An arginine on one of the target's helices offers a binder two things at once: a charged tip for polar partners and a long stem for hydrophobic ones. It belongs to a TetR-like C-terminal domain-containing protein from Catenulispora, faced here by a 92-residue minibinder.

Target sequence: TIPDPFTALVAELTDFQRGVSRPGRLSLVGTMLQENTDPQVQQRYQARVIHPRRHRITAILQAAQALGQIDHDADLTLAVPMCTGTWYGRALAGDPIPTDWPTRTATLVWRALGGEAREAQS

Starting binder: MKIEEWLEKKAKSKNPKIRKIFQNNLEVAKKVMDEEIFEDIKKILDDDEKIEKYGDEAVEKLEKLVEKYSKDPEKKLLLQLIIVELFSFLDD

Structure prediction before any mutation:
């Protein structure tokens, strides 16, 4: 179970930021977006990297819905990519990514889904 | 050591994450590897402890091999599949 979904999302995004900040990771993401990349590579990346994180974030947001912390009818299909998308947007633009990006992103996602800003529990 | 023997040795690695890298790519590797790319890959991935300690360096070197083999679609595919598995390994 996920008793504190907001804190779990912050932790998940913290782990995401650590992983994508490793040398070479953004180059691999760029490769996945190229039209000529072999579909087998794209499918492997999705299975090993993308889908497991998507499933964990989905579970976190579903727990938040069940606890009434975000709207019961919130659109999780788009909310999940919103969680990681701001990181890629700033990286693509060459903008600095704040050290508190995980908390600030989780806060924005909560507000977008009808929730109130919360404090991450440590 | 012959290519197939090396691949089977890696697919039986004591490290379960390294074992998966090679098990997941065994068929492609057997089809694709010739002596040249085998020696290139072996220089990077022969030592399991080195992969564990210096995995980011291994990724960087494999990406240079993708450039070296960029005109050979099957060798490029193998290298990119290994890189994806290695990133997944490093995330854990």
């Amino acid at each position: 179970t996920i008793p504190d979904p907001f804190t779990a999302l912050v932790a998940e995004l913290t782990d995401f930021q650590r992983g994508v900040s490793r040398p070479g990771r953004l180059s691999l993401v760029g490769t996945m977006l190229q039209e000529n990349t072999d579909p087998q590579v794209q499918q492997r990346y999705q299975a090993r990297v993308i889908h497991p994180r998507r499933h964990r974030i989905t579970a976190i947001l579903q727990a938040a819905q069940a606890l009434g912390q975000i709207d019961h009818d919130a659109d999780l299909t788009l909310a999940v990519p919103m969680c990681t998308g701001t990181w890629y947007g700033r990286a693509l633009a060459g903008d600095p990514i704040p050290t508190d990006w995980p908390t600030r992103t989780a806060t924005l996602v909560w507000r977008a889904l009808g929730g109130e800003a919360r404090e991450a529990q440590s | 050591m012959k290519i197939e023997e090396w691949l089977e040795k890696k697919a039986k690695s004591k490290n379960p994450k390294i074992r998966k890298i090679f098990q997941n790519n065994l068929e492609v590797a057997k089809k694709v590897m010739d002596e040249e790319i085998f020696e290139d890959i072996k220089k990077i991935l022969d030592d399991d402890e080195k992969i564990e300690k210096y995995g980011d360096e291994a990724v960087e070197k494999l990406e240079k091999l993708v450039e070296k083999y960029s005109k050979d679609p099957e060798k490029k595919l193998l290298l990119q599949l290994i890189i994806v598995e290695l990133f997944s390994f490093l995330d854990d």

That arginine is the target's Arg44, which meets the binder's Asn24, Asn25, Leu81, Val84 and Glu85. Binder helix 6 supplies most of the starting contacts. Every structure and binding effect described here is computed, not measured. Each variant modifies the running best, initially the starting binder, and is compared with it. Substitutions are always in the binder.

## Variant 1

Val84, in helix 6, packs against target Leu28, Arg44, Tyr45 and Arg48. With p.Val84Ile, would you expect a stronger or weaker binder?

Prediction: Neither; comparable to before. Isoleucine also reaches target Val41, but binder Ile83 loses target Leu28, so the changes may cancel. Valine stays.

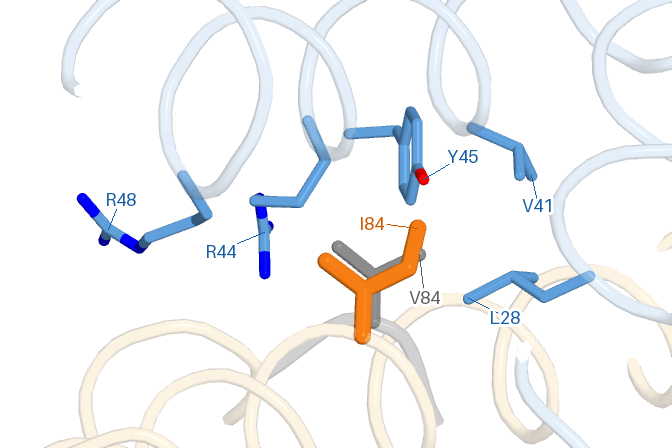
Close-up of p.Val84Ile with the old side chain gray, the new one orange, and target Leu28, Val41, Arg44, Tyr45 and Arg48 blue. Here and below, any dashes link polar atoms that lie close in one sampled model; some don't hold up in repeat predictions, and the text doesn't count them.

## Variant 2

Leu81, in helix 6, rests on target Val41 and Arg44. Up, down, or flat: modelled binding after p.Leu81Val?

Prediction: Down, sharply. No reliable bound arrangement emerges. Valine is shorter and less suited to helices, so it may fail to fill leucine's place. Leucine stays.

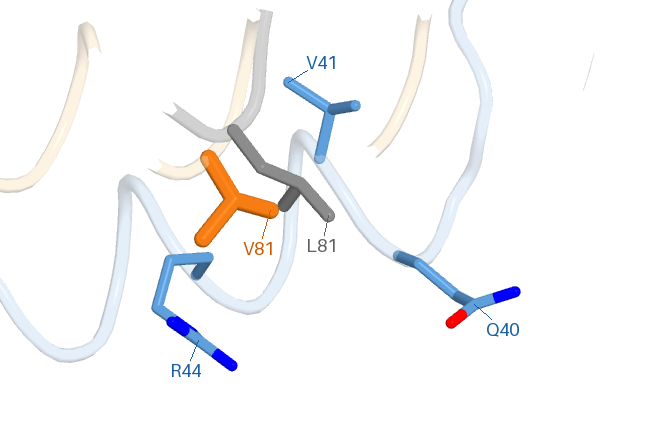
p.Leu81Val beside target Gln40, Val41 and Arg44.

## Variant 3

In helix 6, Gln80 touches target Val41 and Asp91 forms a salt bridge with target Arg25. Does computed binding survive p.Gln80Asn + p.Asp91Lys intact?

Prediction: No, it weakens greatly. Asn80 still touches Val41, but Lys91 gives up the bridge and lies near target Arg56. Charge repulsion is a plausible cause, though neither substitution is tested alone. Both are dropped.

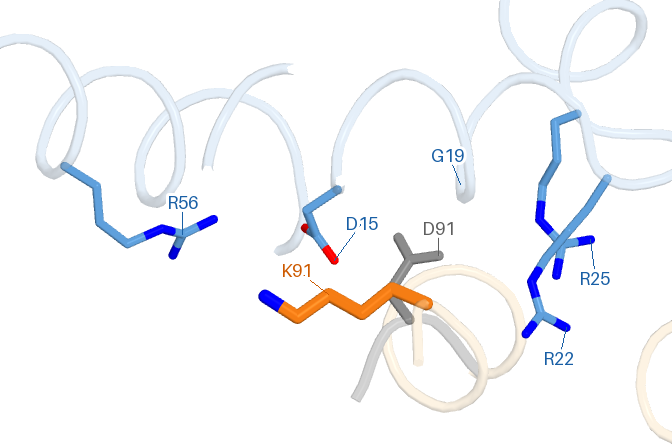
p.Asp91Lys with target Arg22, Arg25 and Arg56.

## Variant 4

Val84 sits among target Leu28, Arg44, Tyr45 and Arg48, while Asp91 pairs with target Arg25. Should p.Val84Leu + p.Asp91Asn give a stronger or weaker binder?

Prediction: Much weaker, with no dependable placement on the target. Leucine's different branching may fit poorly, or neutral asparagine may be a poor partner for arginine; the effects cannot be separated. Neither is kept.

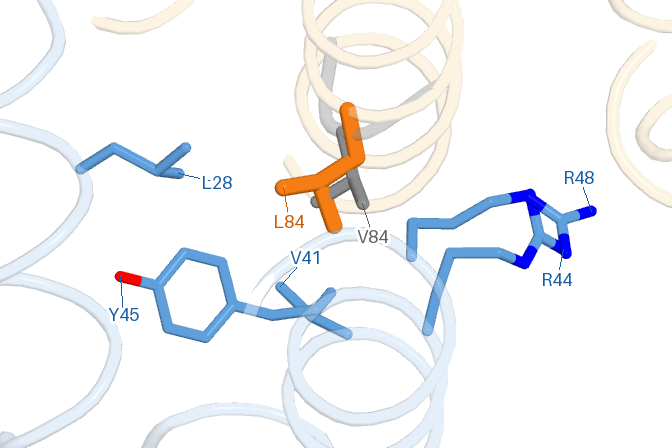
p.Val84Leu amid target Leu28, Val41, Arg44, Tyr45 and Arg48.

## Variant 5

Phe87, in helix 6, lies against target Gly24, Arg25 and Leu28, with a backbone hydrogen bond to Arg25. Does modelled binding go up, down, or stay flat after p.Phe87Tyr?

Prediction: Flat. Tyrosine keeps these contacts and hydrogen-bonds to the backbone of target Pro23 and Gly24, while binder Ile83 loses Leu28. The new bonds may merely replace bonds to water. Phenylalanine stays.

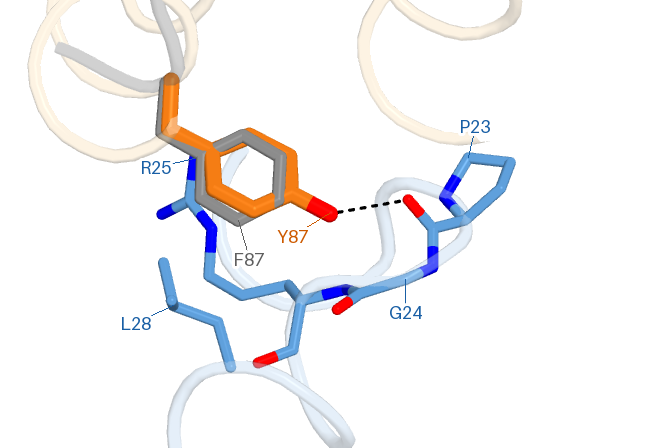
p.Phe87Tyr against target Pro23, Gly24, Arg25 and Leu28.

## Variant 6

Asp56, in helix 5, bridges to target Arg22, and Ile83, in helix 6, touches target Leu28. Does computed binding come through p.Asp56Glu + p.Ile83Leu intact?

Prediction: Yes, intact. Glutamate preserves the salt bridge, while Leu83 has no lasting target contact, suggesting that Ile83's contact is dispensable. The pair is not adopted.

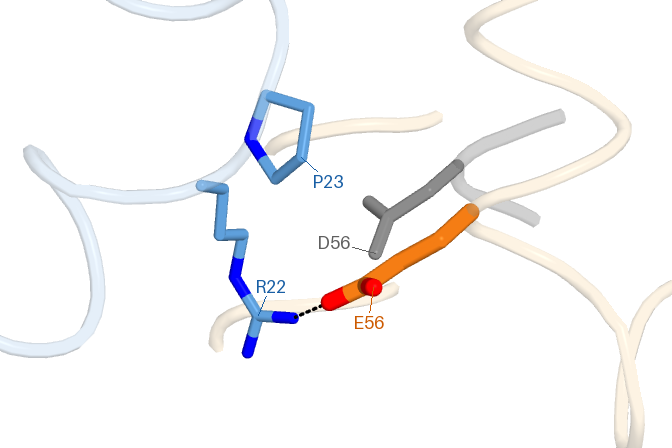
p.Asp56Glu near target Arg22 and Pro23.

## Variant 7

Ser88, in helix 6, only grazes target Arg48. With p.Ser88Ala, would you expect a stronger or weaker binder?

Prediction: Stronger. Alanine settles against Arg48, although binder Val84 loses that contact and Phe87 loses its backbone hydrogen bond to target Arg25. A methyl group probably suits the arginine's stem, and alanine also favors helices. This becomes the running best.

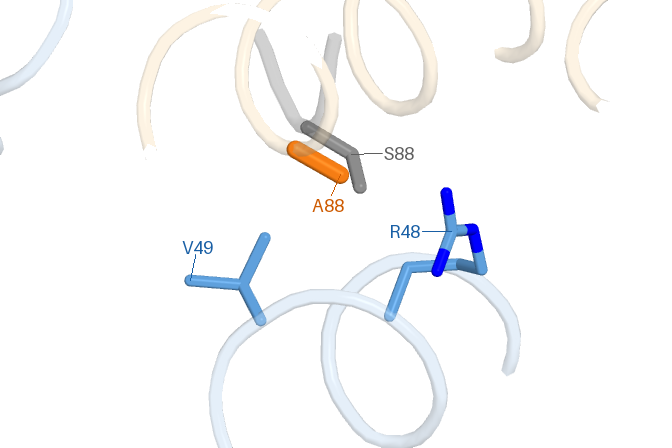
p.Ser88Ala beside target Arg48 and Val49.

## Variant 8

Lys43, in helix 3, makes no consistent contact with the target. Up, down, or flat: modelled binding after p.Lys43Glu?

Prediction: Flat. Glutamate makes none either, so the charge reversal is probably too remote to matter. Lysine stays.

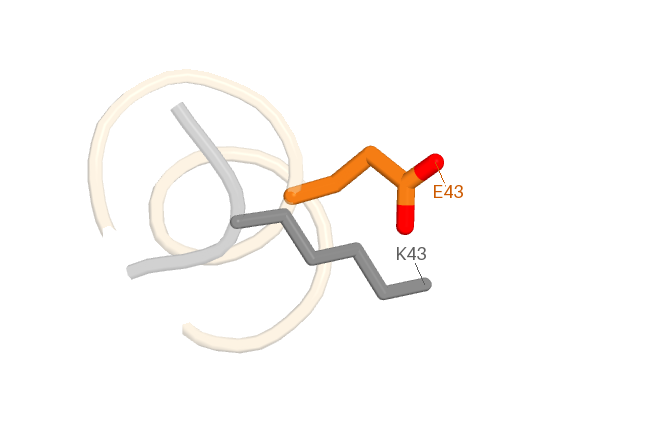
p.Lys43Glu, with no target residue near enough to draw.

## Variant 9

With Ala88 in place, Val84 touches target Leu28, Arg44 and Tyr45. Does computed binding survive p.Val84Ile intact?

Prediction: Yes, intact. Isoleucine adds target Val41 and Arg48, and binder Asp91 gains a bridge to target Arg22, yet the extra contacts bring no clear benefit. Valine stays.

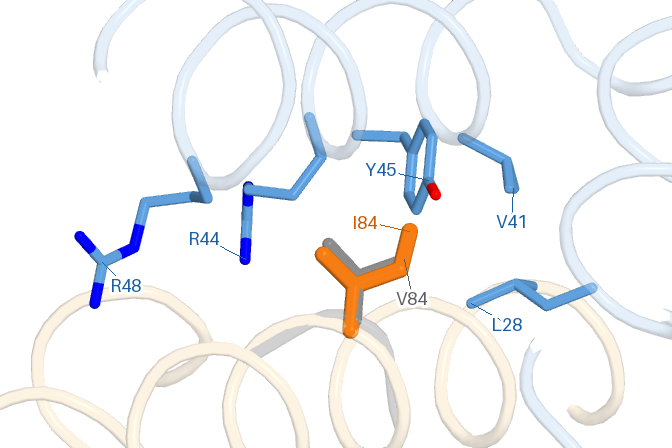
p.Val84Ile among target Leu28, Val41, Arg44, Tyr45 and Arg48.

## Variant 10

Lys20, in helix 2, touches the like-charged target Arg48, and Phe87 lies on target Arg22, Gly24, Arg25 and Leu28. Should p.Lys20Arg + p.Phe87Tyr give a stronger or weaker binder?

Prediction: Neither; much as before. Arg20 stops packing on Arg48 but keeps a positive charge near it. Tyr87 hydrogen-bonds to Gly24's backbone and still covers Arg25 and Leu28. Both substitutions largely preserve the chemistry, which may explain the tie. Neither is kept.

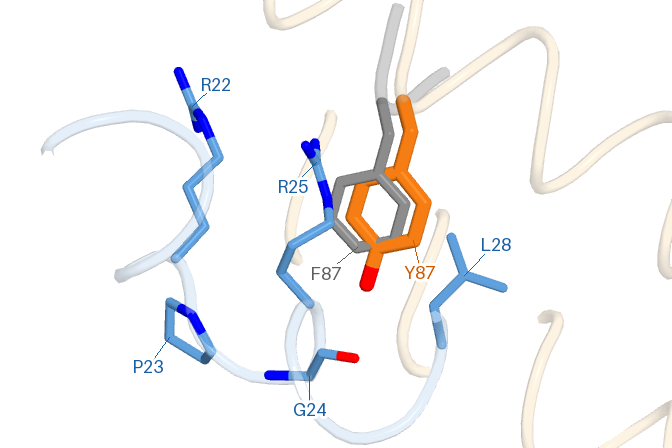
p.Phe87Tyr with target Arg22, Gly24, Arg25 and Leu28.

## Variant 11

Leu81 leans on target Val41 and Arg44. Does modelled binding go up, down, or stay flat after p.Leu81Asn?

Prediction: Down, by a large margin. Asparagine touches the same residues, but a polar amide is presumably a poor match for a valine and an arginine's stem. Together with variant 2, this suggests the position needs both leucine's reach and its hydrophobicity. Leucine stays.

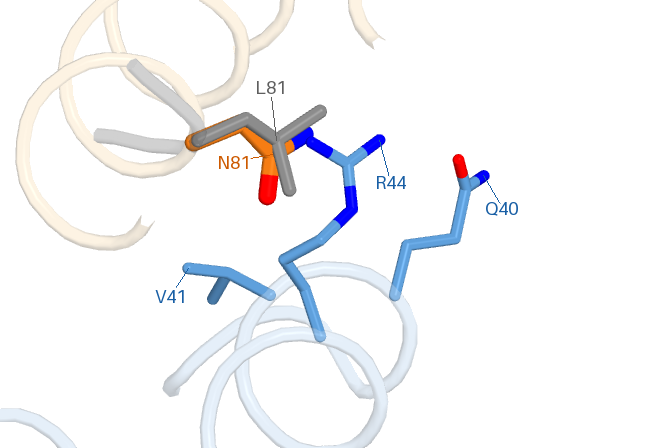
p.Leu81Asn facing target Gln40, Val41 and Arg44.

## Variant 12

Glu63, in helix 5, just brushes target Gly24, and Leu86, in helix 6, has no lasting target contact. Does computed binding come through p.Glu63Leu + p.Leu86Ile intact?

Prediction: Yes, and it improves. Leu63 still only brushes Gly24, and Ile86 stays clear of the target. Binder Gln80 gains target Leu28, while binder Leu81 and Val84 lose target Val41 and Leu28, respectively. These shifts do not explain the gain, and neither substitution can take sole credit. Both enter the running best.

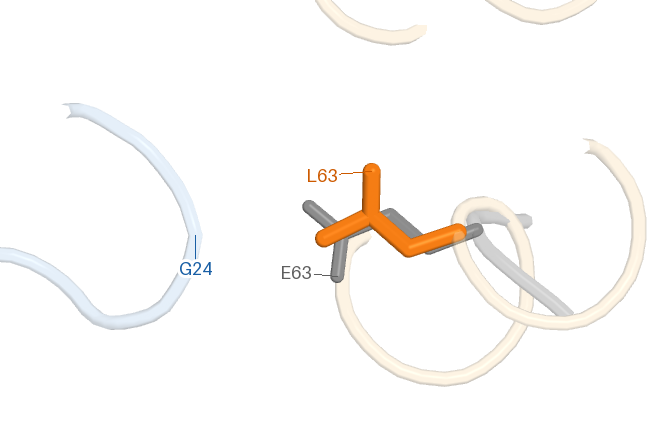
p.Glu63Leu near target Gly24.

## Variant 13

Ile86 has no regular partner on the target. With p.Ile86Phe, would you expect a stronger or weaker binder?

Prediction: Weaker. Phenylalanine finds no partner either, and neighboring binder Phe87 loses target Gly24. The bulky ring may disturb the binder's own packing where leucine and isoleucine fit. Isoleucine stays.

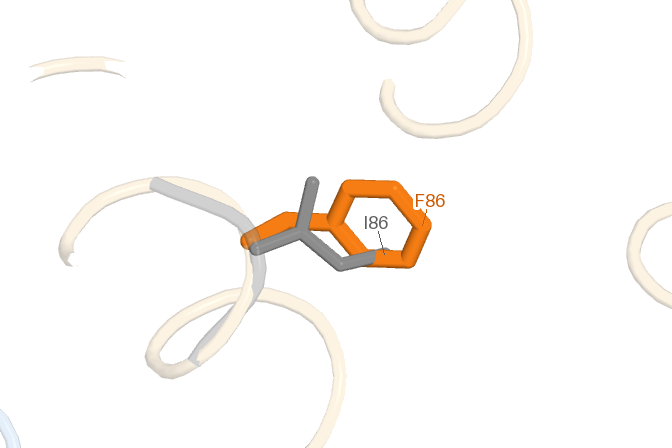
p.Ile86Phe, with no target residue close enough to show.

## Variant 14

In helix 6, Pro73 makes no steady contact, and Val84 now touches target Arg44 and Tyr45. Up, down, or flat: modelled binding after p.Pro73Ala + p.Val84Ile?

Prediction: Flat. Ala73 remains off the interface. Ile84 adds target Leu28, Val41 and Arg48, while binder Phe87 loses target Gly24, possibly an even trade. Neither substitution is kept.

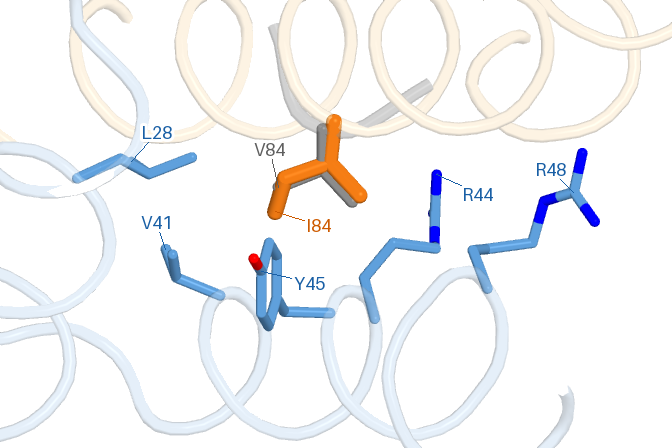
p.Val84Ile against target Leu28, Val41, Arg44, Tyr45 and Arg48.

## Variant 15

Asp56 pairs with target Arg22, and Phe87 covers target Arg22, Gly24, Arg25 and Leu28. Does computed binding survive p.Asp56Tyr + p.Phe87Tyr intact?

Prediction: No, it weakens greatly. Tyr56 packs against Arg22 and hydrogen-bonds to it, but cannot form a salt bridge. Tyr87 bonds to the target backbone from Pro23 to Arg25. Since Tyr87 was tolerated earlier, suspicion falls on position 56, although the two tyrosines may be unfavorable only together. Both are dropped.

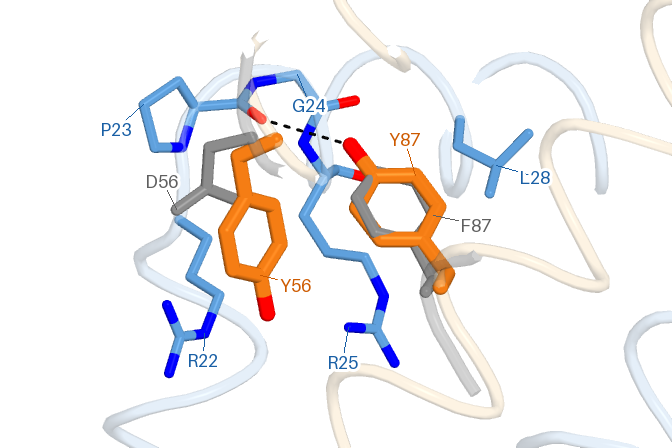
p.Asp56Tyr + p.Phe87Tyr around target Arg22, Pro23, Gly24, Arg25 and Leu28.

## Variant 16

Val84 rests on target Arg44 and Tyr45. Should p.Val84Ile alone now give a stronger or weaker binder?

Prediction: Neither; comparable to before. The contacts shift as in variant 14. Valine apparently fills this space well enough that an extra carbon adds little, and it stays.

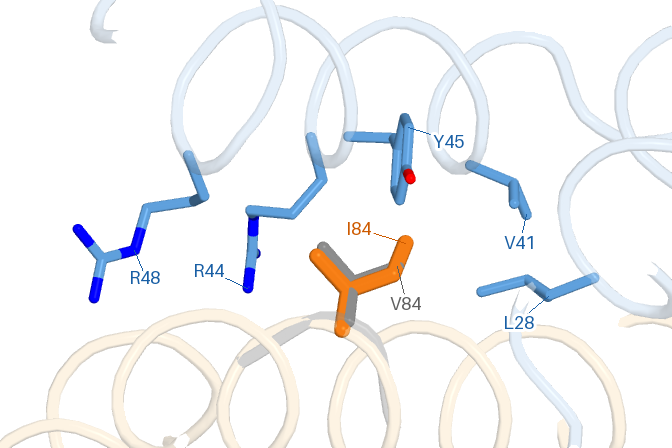
p.Val84Ile beside target Leu28, Val41, Arg44, Tyr45 and Arg48.

## Variant 17

Ile3, in helix 1, has no lasting target contact, and Ala88 sits against target Arg48. Does modelled binding go up, down, or stay flat after p.Ile3Phe + p.Ala88Asn?

Prediction: Down, steeply. Phe3 stays off the target, and Asn88 still touches Arg48. A larger polar group may sit badly where alanine outdid serine, but Phe3 could instead upset the binder's fold. Neither is kept.

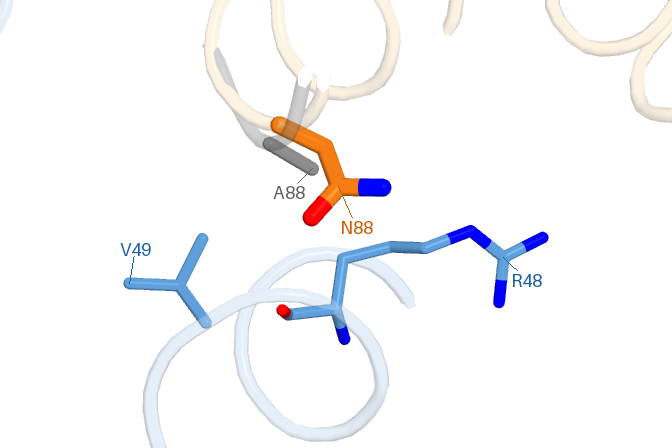
p.Ala88Asn next to target Arg48 and Val49.

## Variant 18

Asn24, in helix 2, makes a backbone hydrogen bond with target Arg44, and Phe87 spans target Arg22, Gly24, Arg25 and Leu28. Does computed binding come through p.Asn24Asp + p.Phe87Gln intact?

Prediction: No, it weakens. Asp24 trades its bond for a salt bridge to target Arg48. Gln87 hydrogen-bonds to Arg25 and touches target Val49, but the ring's broad packing is gone. Binder Asp56 gains a bridge to Arg25 as Asp91 loses its own. Losing the ring is a plausible cause, though not an isolated one. Both are dropped.

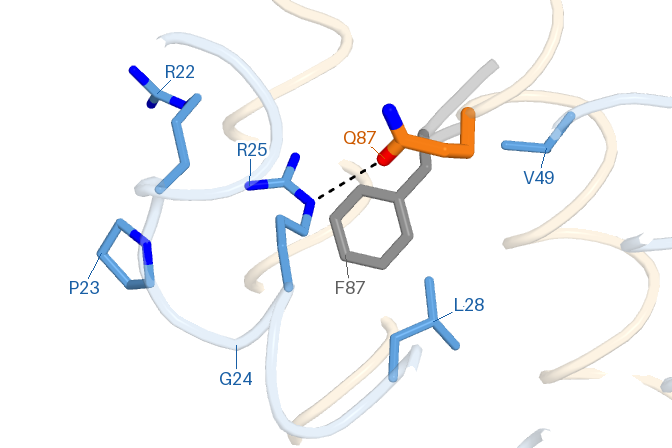
p.Phe87Gln with target Arg22, Gly24, Arg25, Leu28 and Val49.

## Variant 19

Glu74, in helix 6, does not consistently touch the target. With p.Glu74Lys, would you expect a stronger or weaker binder?

Prediction: Neither; about the same. Lysine also finds no target partner, so charge here probably matters little. Glutamate stays.

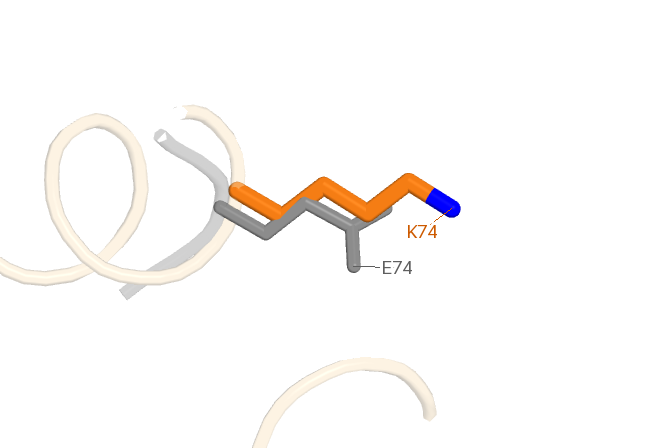
p.Glu74Lys, with no target residue within drawing range.

## What the target wants

The best design is variant 12, carrying p.Glu63Leu + p.Leu86Ile + p.Ser88Ala. It is predicted to bind far better than the starting binder, with a confidently modelled interface.

Final binder: MKIEEWLEKKAKSKNPKIRKIFQNNLEVAKKVMDEEIFEDIKKILDDDEKIEKYGDEAVEKLLKLVEKYSKDPEKKLLLQLIIVEIFAFLDD

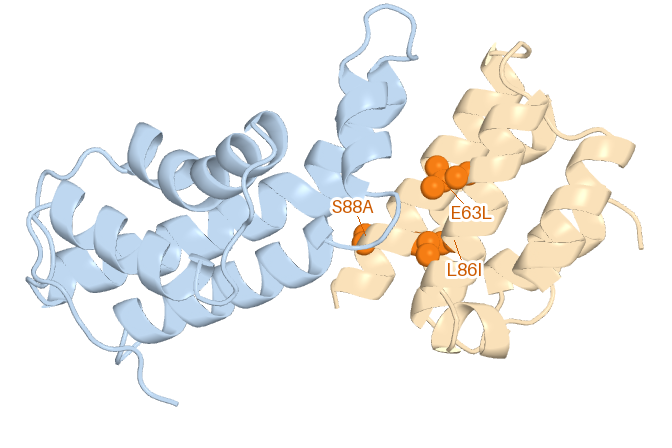
The whole final complex, with the target pale blue, the binder pale orange and the side chains that differ from the start as orange spheres.

The predictions favor a helix that lays hydrophobic side chains along the target's arginine stems. On the binder, that means leucine at 81 against target Arg44, valine or isoleucine at 84 against Arg44 and Tyr45, and alanine at 88 against Arg48. At binder position 87, phenylalanine covers target Arg25 and Leu28, and tyrosine brings no gain. Leu63 and Ile86 are favored as a pair.

Acidic binder residues meet the charged tips: aspartate or glutamate at 56 for target Arg22, Glu85 for Arg44 and Arg48, and Asp91 for Arg25. Glu85 is never varied, and the support for 56 and 91 comes from paired substitutions.

The predictions most clearly disfavor a shorter or polar residue at binder position 81 and phenylalanine at 86. Less certainly, they argue against removing the charge at 56 or 91, losing the ring at 87, or placing leucine at 84 or asparagine at 88. Extra contacts alone are no guarantee of better predicted binding.